Designing a nanobody against a Dysosmobacter DUF6514 protein

The target is a DUF6514 family protein from Dysosmobacter, or possibly one domain of it. The binder is a nanobody, numbered sequentially along its chain.

Target sequence: MEKSLAGIAWCKGNPVHYYLLTEELENELKLYGVSVSYLGETAQTRGLTLSYQGAMRLLDLLRRGTVTPVTACDVVMDWLLDQD

Starting nanobody: QVQLQESGGGLVQAGGSLRLSCAASGRTFSINVIGWFRQAPGKEREFVATILRYSGSTYYTDSVKGRFTISRDNAKNTVYLQMNSLKPDDTAVYYCAARLLDSTSRPYSGGYDYWGQGTQVTVSS

Co-folded model of the target and the binder:
Amino acid sequence: MEKSLAGIAWCKGNPVHYYLLTEELENELKLYGVSVSYLGETAQTRGLTLSYQGAMRLLDLLRRGTVTPVTACDVVMDWLLDQD
Amino acid sequence: QVQLQESGGGLVQAGGSLRLSCAASGRTFSINVIGWFRQAPGKEREFVATILRYSGSTYYTDSVKGRFTISRDNAKNTVYLQMNSLKPDDTAVYYCAARLLDSTSRPYSGGYDYWGQGTQVTVSS
């Protein structure tokens, strides 16, 4: 699984890092997810989408909202449910 | 914890159809990816198909494209594999597997987090 920095926001004077997760499952299926790190806590969701651009839009949403690990799952879930 | 139970296997003549079910129980809201695998005697387990639970996106191995369809019923926490135009080469134990959507836990790497016990599919000439 590859992890690449996609953005930074600032919460209470400390950085929140937003990462793109890229992984290849069997038969070269490439899946994208997101990771949010803040003050030593990390929340990540793997295999959210087959769309690179979809994942990058989600990361931008997370960064602009200064989403921290505590709320990341709820925001990602809302994003997933809006995808149908 | 998540438990997976396959059903729907059996004996069928070549050209026939079967529908496999994978029912999930436990903390199922965390499941994001469900896949089907198969293993024939003396062979390594191979990937068959996958579905992303929330988007509905699907992916198939080449040997089953056009013949197998993976689908979901999220209200029942169940994934289906519709197998049409079955061939003797499709004979195997079929397993479902699930990957969790991990939001606040430490990151996972690699494949699937939970596996079912398998269901036998036998296709005769």

The site takes in target strand residues such as E23, L25 and E26, the stretch from Q44 to S51, and a helical face bearing M77, L80 and L81. Every structure and binding outcome here is computed, and none comes from an experiment. Each variant is made from, and compared with, the best design so far, called the parent.

Binder residue L52, in CDR2, packs against the target's T49 and L50. Do the predictions make the L52E variant worth pursuing?

Result: Yes, it is predicted to bind far better, and it becomes the parent. The glutamate keeps both packing contacts and adds hydrogen bonds to T49 and the backbone of L50. Elsewhere, binder F29 reaches target M77, binder N32 bonds to the L48 backbone, and binder F47 meets target L29. The carboxylate probably anchors the target loop through polar groups that leucine cannot engage.

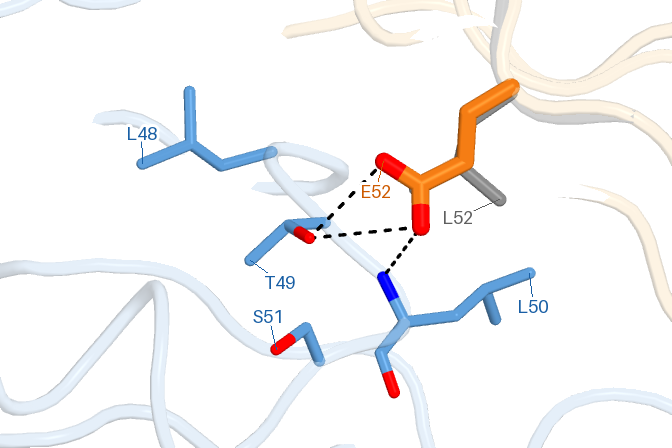
L52E beside target L48 to S51, with the old binder laid onto the new pose, the old side chain gray, the new one orange and target residues blue. Only one of the repeated predictions is pictured each time, with dashes for its possible hydrogen bonds; some don't hold up in repeat predictions, and the text doesn't count them.

Binder G111, in CDR3, only grazes target E24, L25 and E26. Going by the models, would I regret ordering G111D?

Result: Probably, since predicted binding gets worse. The aspartate lands near E26, where like charges may repel.

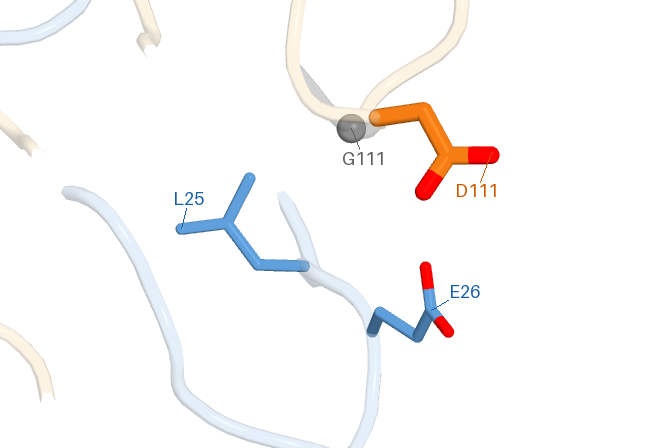
G111D with target L25 and E26.

Binder L101, in CDR3, rests against target L48, M77 and L80. What is the expected binding outcome of L101Q?

Result: Probably much diminished binding. Glutamine packs only on T45, and binder F29 loses target M77. A polar amide seems a poor match for this hydrophobic patch.

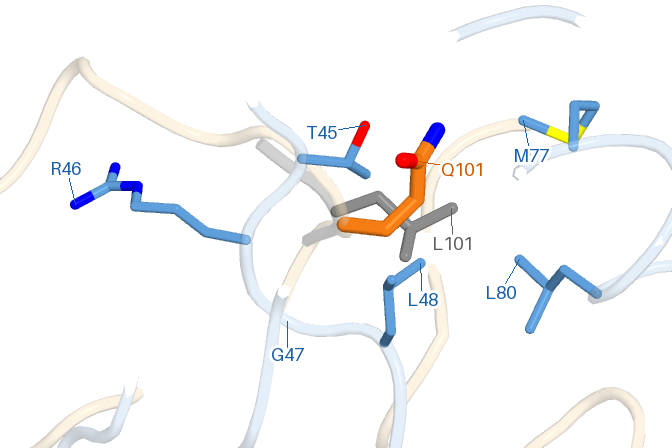
L101Q with target T45, L48, M77 and L80.

Binder E52 hydrogen-bonds to target T49 and L50, while L101 fills that same patch. Does combining E52L with L101P leave predicted binding intact?

Result: No, it is severely impaired, and the model cannot place the binder with confidence. Reverting position 52 gives up an earlier gain, and proline may distort CDR3, but the damage cannot be divided between them.

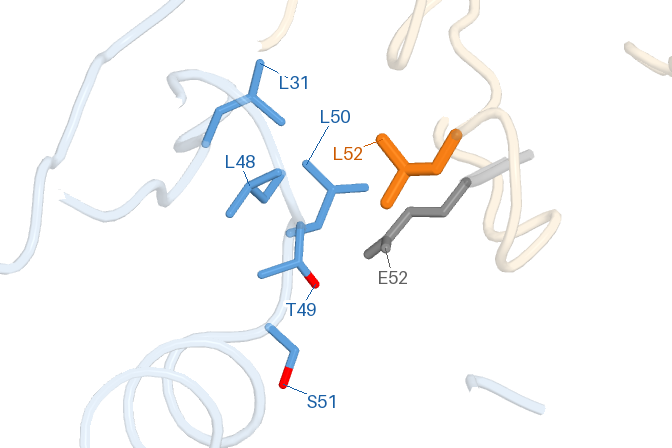
E52L, from the variant with L101P, with target L31 and L48 to S51.

Binder T50, in CDR2, makes only glancing contact with target L29 and L50. Does modelled binding survive T50W?

Result: No, it weakens sharply, and no reliable pose emerges. There may be too little room here for an indole ring.

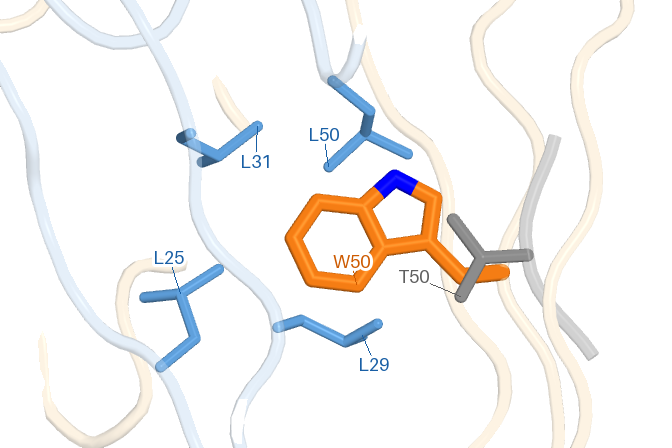
T50W with target L25, L29, L31 and L50.

Binder S55, in CDR2, brushes target Q83, and G111 brushes E24 to E26. Is the variant with S55T and G111T worth pursuing?

Result: No, it is predicted to bind far worse, and its placement is uncertain. Either branched side chain might strain its loop, but neither substitution is tested alone.

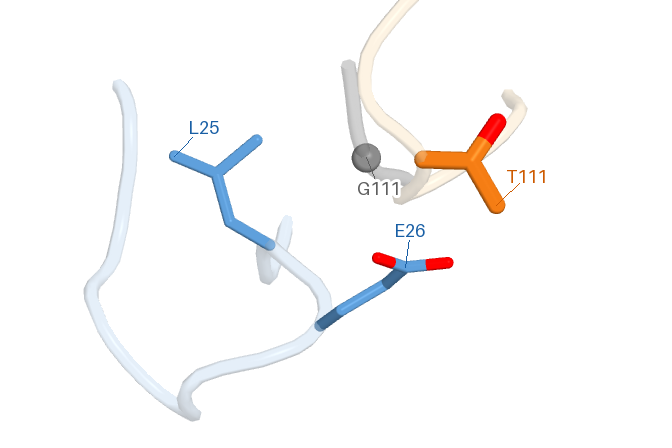
G111T, from the variant with S55T, with target L25 and E26.

Binder Y54, in CDR2, lies against target L80 and L81. Is Y54K something I'd regret ordering?

Result: Probably, as computed binding gets much worse. Yet lysine makes a salt bridge and a backbone-to-backbone hydrogen bond with D84, bonds to the backbones of W79 and D82, and packs on W79, L80 and D84. It loses L81, which suggests that an aromatic ring over the two leucines is worth more than polar contacts at the flexible chain end.

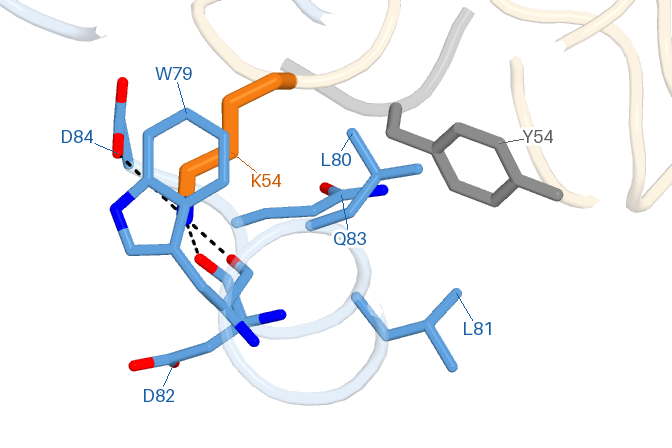
Y54K with target W79 to D84.

Binder E52 both packs on and hydrogen-bonds to target T49 and L50. What is the expected outcome of E52T?

Result: Probably far weaker binding, with no dependable pose. Threonine can form hydrogen bonds, but may be too short to reach the same partners.

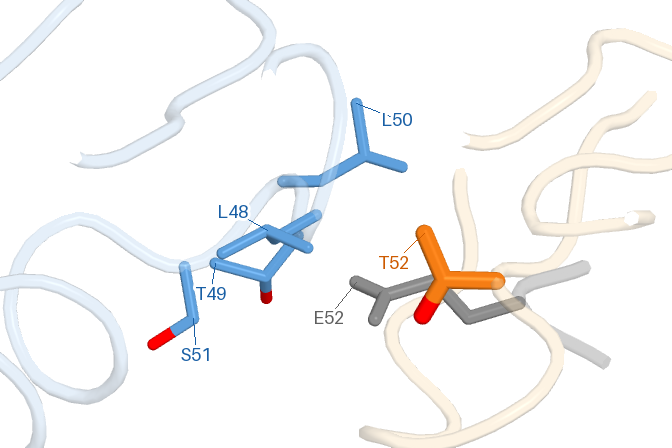
E52T with target L48 to S51.

Asparagine offers an amide in place of the carboxylate that holds target T49 and L50. Does E52N leave binding intact?

Result: No, predicted binding falls steeply, and the pose is again unresolved. Leucine, threonine and asparagine all trail glutamate, so its reach, its charge or both appear to matter.

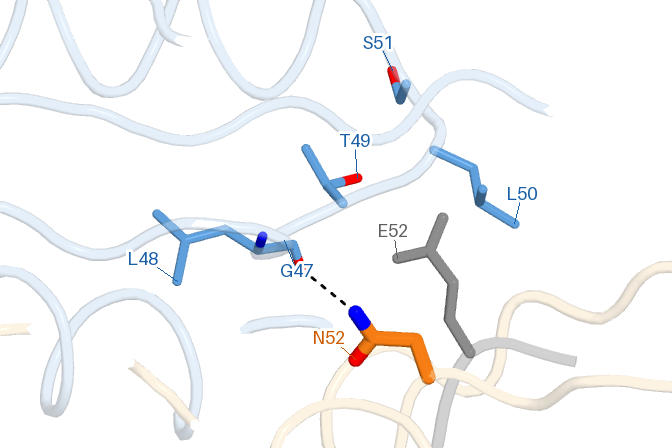
E52N with target G47 to S51.

In CDR3, binder S103 has a backbone hydrogen bond with target R46, which T104 barely meets. Does predicted binding survive S103Y together with T104S?

Result: Yes, it improves, and this variant becomes the parent. Y103 packs on target T45 and C73, and S104 gains a backbone hydrogen bond with Q44, although binder L101 loses M77. The ring may cover extra surface while serine lets the loop settle, but neither can be credited separately.

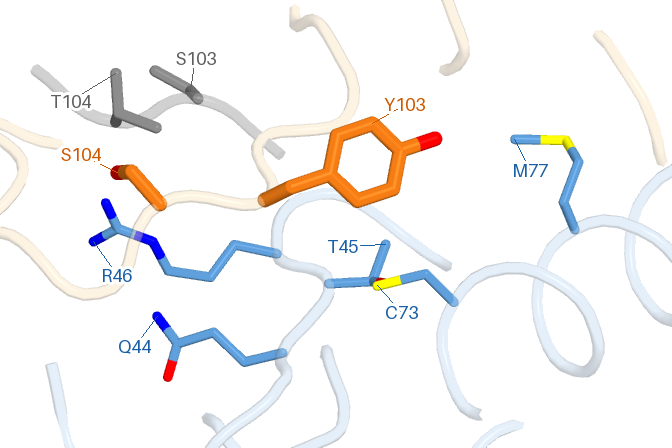
S103Y and T104S with target Q44, T45, R46, C73 and M77, the old binder laid onto the new pose.

Binder R99, in CDR3, forms a salt bridge with target E23 and packs on L31, close to the like-charged R46. Is R99K worth pursuing?

Result: No, it is expected to bind worse. Lysine packs on L25 and L31 but misses the salt bridge. Positive charge alone seems insufficient without arginine's longer reach and broader tip.

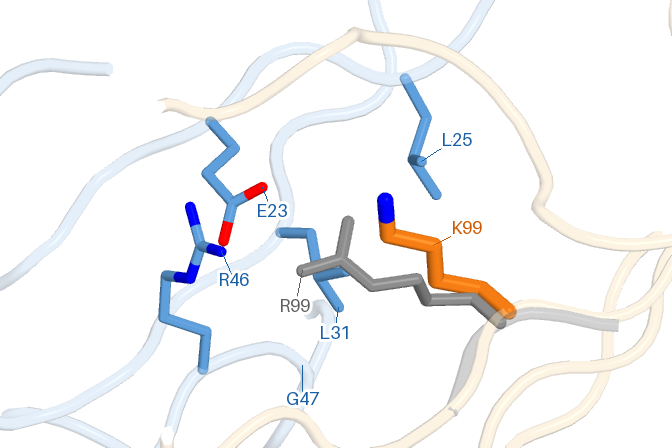
R99K with target E23, L25, L31, R46 and G47.

Binder S104 has its backbone hydrogen bond with target Q44. Would I regret ordering S104I?

Result: Probably, because modelled binding declines. Isoleucine loses that bond and only skims Q44 and R46. Its branched bulk may shift the loop away.

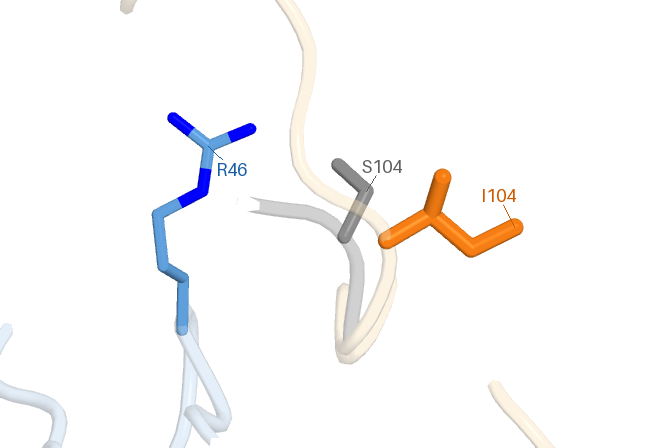
S104I with target R46.

Binder R99 pairs with target E23 but also sits near the positive R46. What is the expected outcome of R99V?

Result: Probably diminished binding. Valine hardly contacts L31, R46 or G47. Target R46 trades its salt bridge with binder D102 for one with D113 and gains a backbone hydrogen bond with G111. Binder V33 gains packing on L50 as E52 loses it, and N32 loses its bond to G47. Relief from repulsion apparently does not repay losing the E23 pairing.

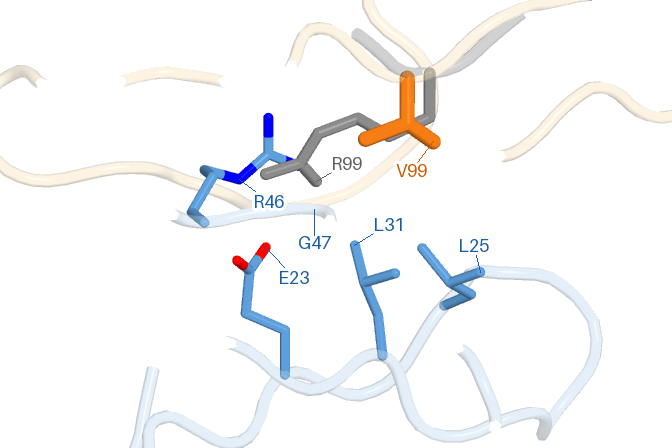
R99V with target E23, L25, L31, R46 and G47.

Binder L100, in CDR3, lies at the fringe of target R46 and G47. Does L100A leave predicted binding intact?

Result: Yes, it improves binding in the model, and this variant becomes the parent. Alanine is just as peripheral, but binder N32 now packs on target L80, giving up its bond to the G47 backbone, and V33 packs on L50. The benefit looks indirect, perhaps because less bulk lets CDR1 settle against the target.

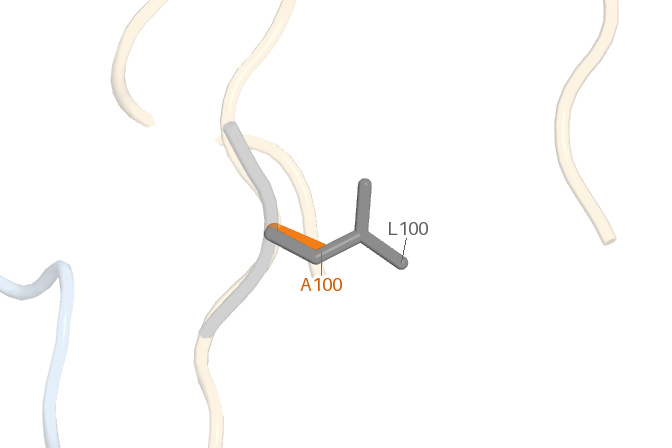
L100A, with no target residue near enough to be drawn.

In this parent, binder G111 just brushes target L25. Does binding survive G111D here?

Result: No, it is predicted to weaken again. The aspartate makes no lasting target contact, so repulsion from E26 is unlikely to be the whole explanation. Glycine's small size or flexibility may be what suits this position.

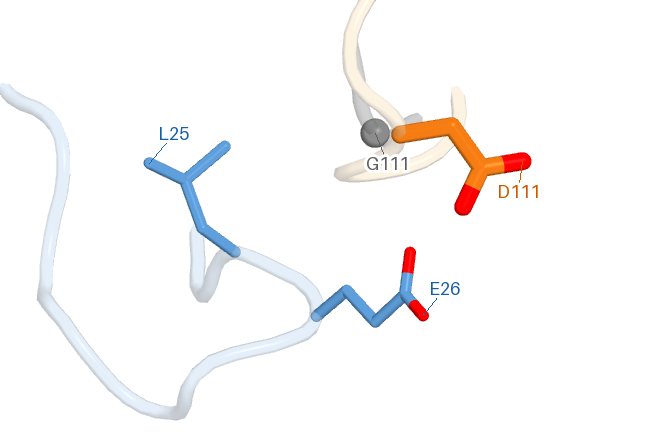
G111D with target L25 and E26.

Binder R99 now packs on target G47 as well as L31, and still pairs with E23. Is R99V worth pursuing in this setting?

Result: No, computed binding is worse here too. Valine keeps the packing but loses the salt bridge. Target R46 exchanges its bonds with binder D102, S104 and R106 for bonds with A100 and D113, suggesting that R99 also helps organize CDR3.

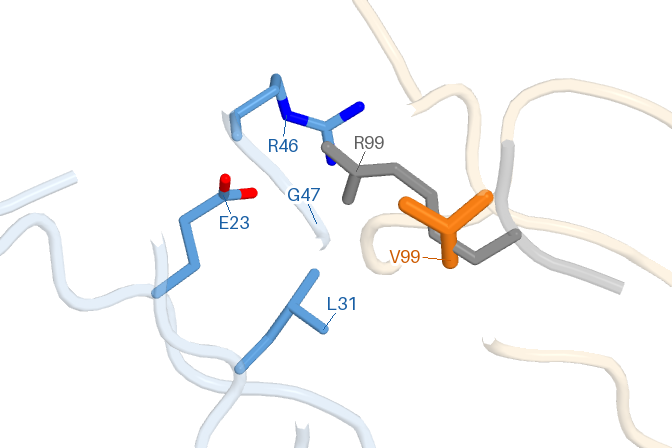
R99V with target E23, L31, R46 and G47.

Binder V33, in CDR1, packs against target L50. Is V33E something I'd regret ordering?

Result: Probably, as predicted binding gets far worse. Glutamate scarcely reaches L50, and the binder loses the R99 salt bridge with E23, along with N32 packing on L80 and D102 on R46. A charge beside this leucine is likely costly and seems to unsettle its neighbours.

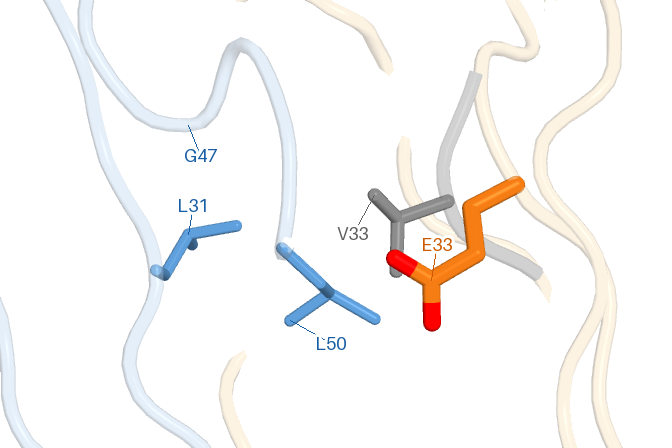
V33E with target L31, G47 and L50.

Binder A100 has only marginal contact with target R46 and G47. What is the expected outcome of A100F?

Result: Probably greatly diminished binding. The ring adds no real contact. Binder N32 returns to the G47 backbone and leaves L80, V33 loses L50, and R99 loses G47. Alanine beats both leucine and phenylalanine, supporting the idea that bulk here disturbs nearby packing.

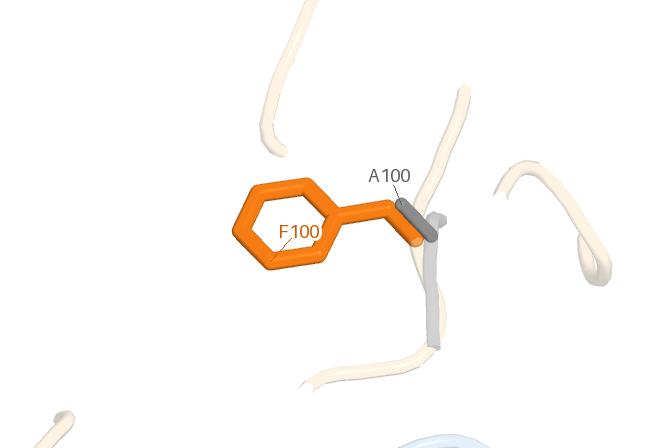
A100F, with no target residue near enough to be drawn.

Binder R99 spans target E23, L31 and G47. Does R99S leave binding intact?

Result: No, modelled binding is heavily impaired. Serine only grazes L31, and target R46 loses its salt bridge with binder D102 and a hydrogen bond with S104. Every replacement tried forfeits the E23 salt bridge, and serine probably suffers further by giving up the packing too.

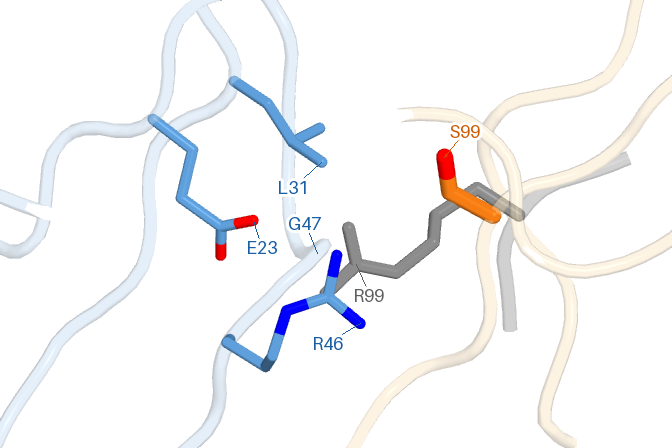
R99S with target E23, L31, R46 and G47.

The best design overall carries L52E, L100A, S103Y and T104S. It is predicted to bind far better than the start, with a confidently modelled interface.

Final nanobody: QVQLQESGGGLVQAGGSLRLSCAASGRTFSINVIGWFRQAPGKEREFVATIERYSGSTYYTDSVKGRFTISRDNAKNTVYLQMNSLKPDDTAVYYCAARALDYSSRPYSGGYDYWGQGTQVTVSS

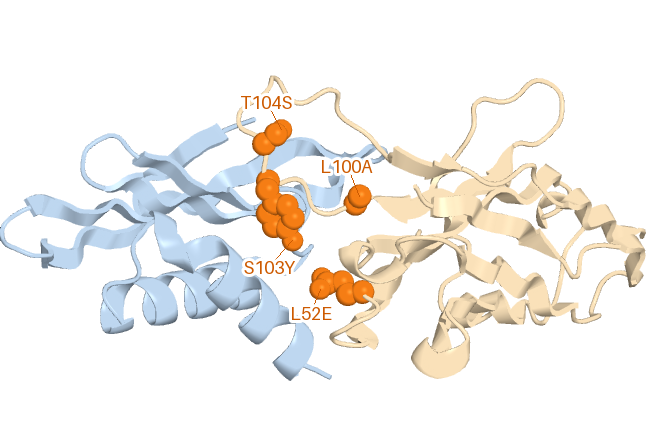
The final complex, with the target pale blue, the binder pale orange and side chains that differ from the start as orange spheres.

For this target, the predictions favor two polar anchors on the binder: glutamate at 52, hydrogen-bonded to target T49 and L50, and arginine at 99, paired with target E23. Around them they favor hydrophobic packing, with binder L101 against L48, M77 and L80, Y54 over L80 and L81, and V33 on L50. Tyrosine at 103 and serine at 104 are favored as a pair, in a CDR3 that also holds target R46 through D102.

The predictions also favor keeping binder positions 50, 100 and 111 small, as threonine, alanine and glycine. They argue against shortening either anchor, putting polar or charged groups at 33, 54 or 101, and adding bulk at 104. Extra contacts, as Y54K shows, do not guarantee better predicted binding.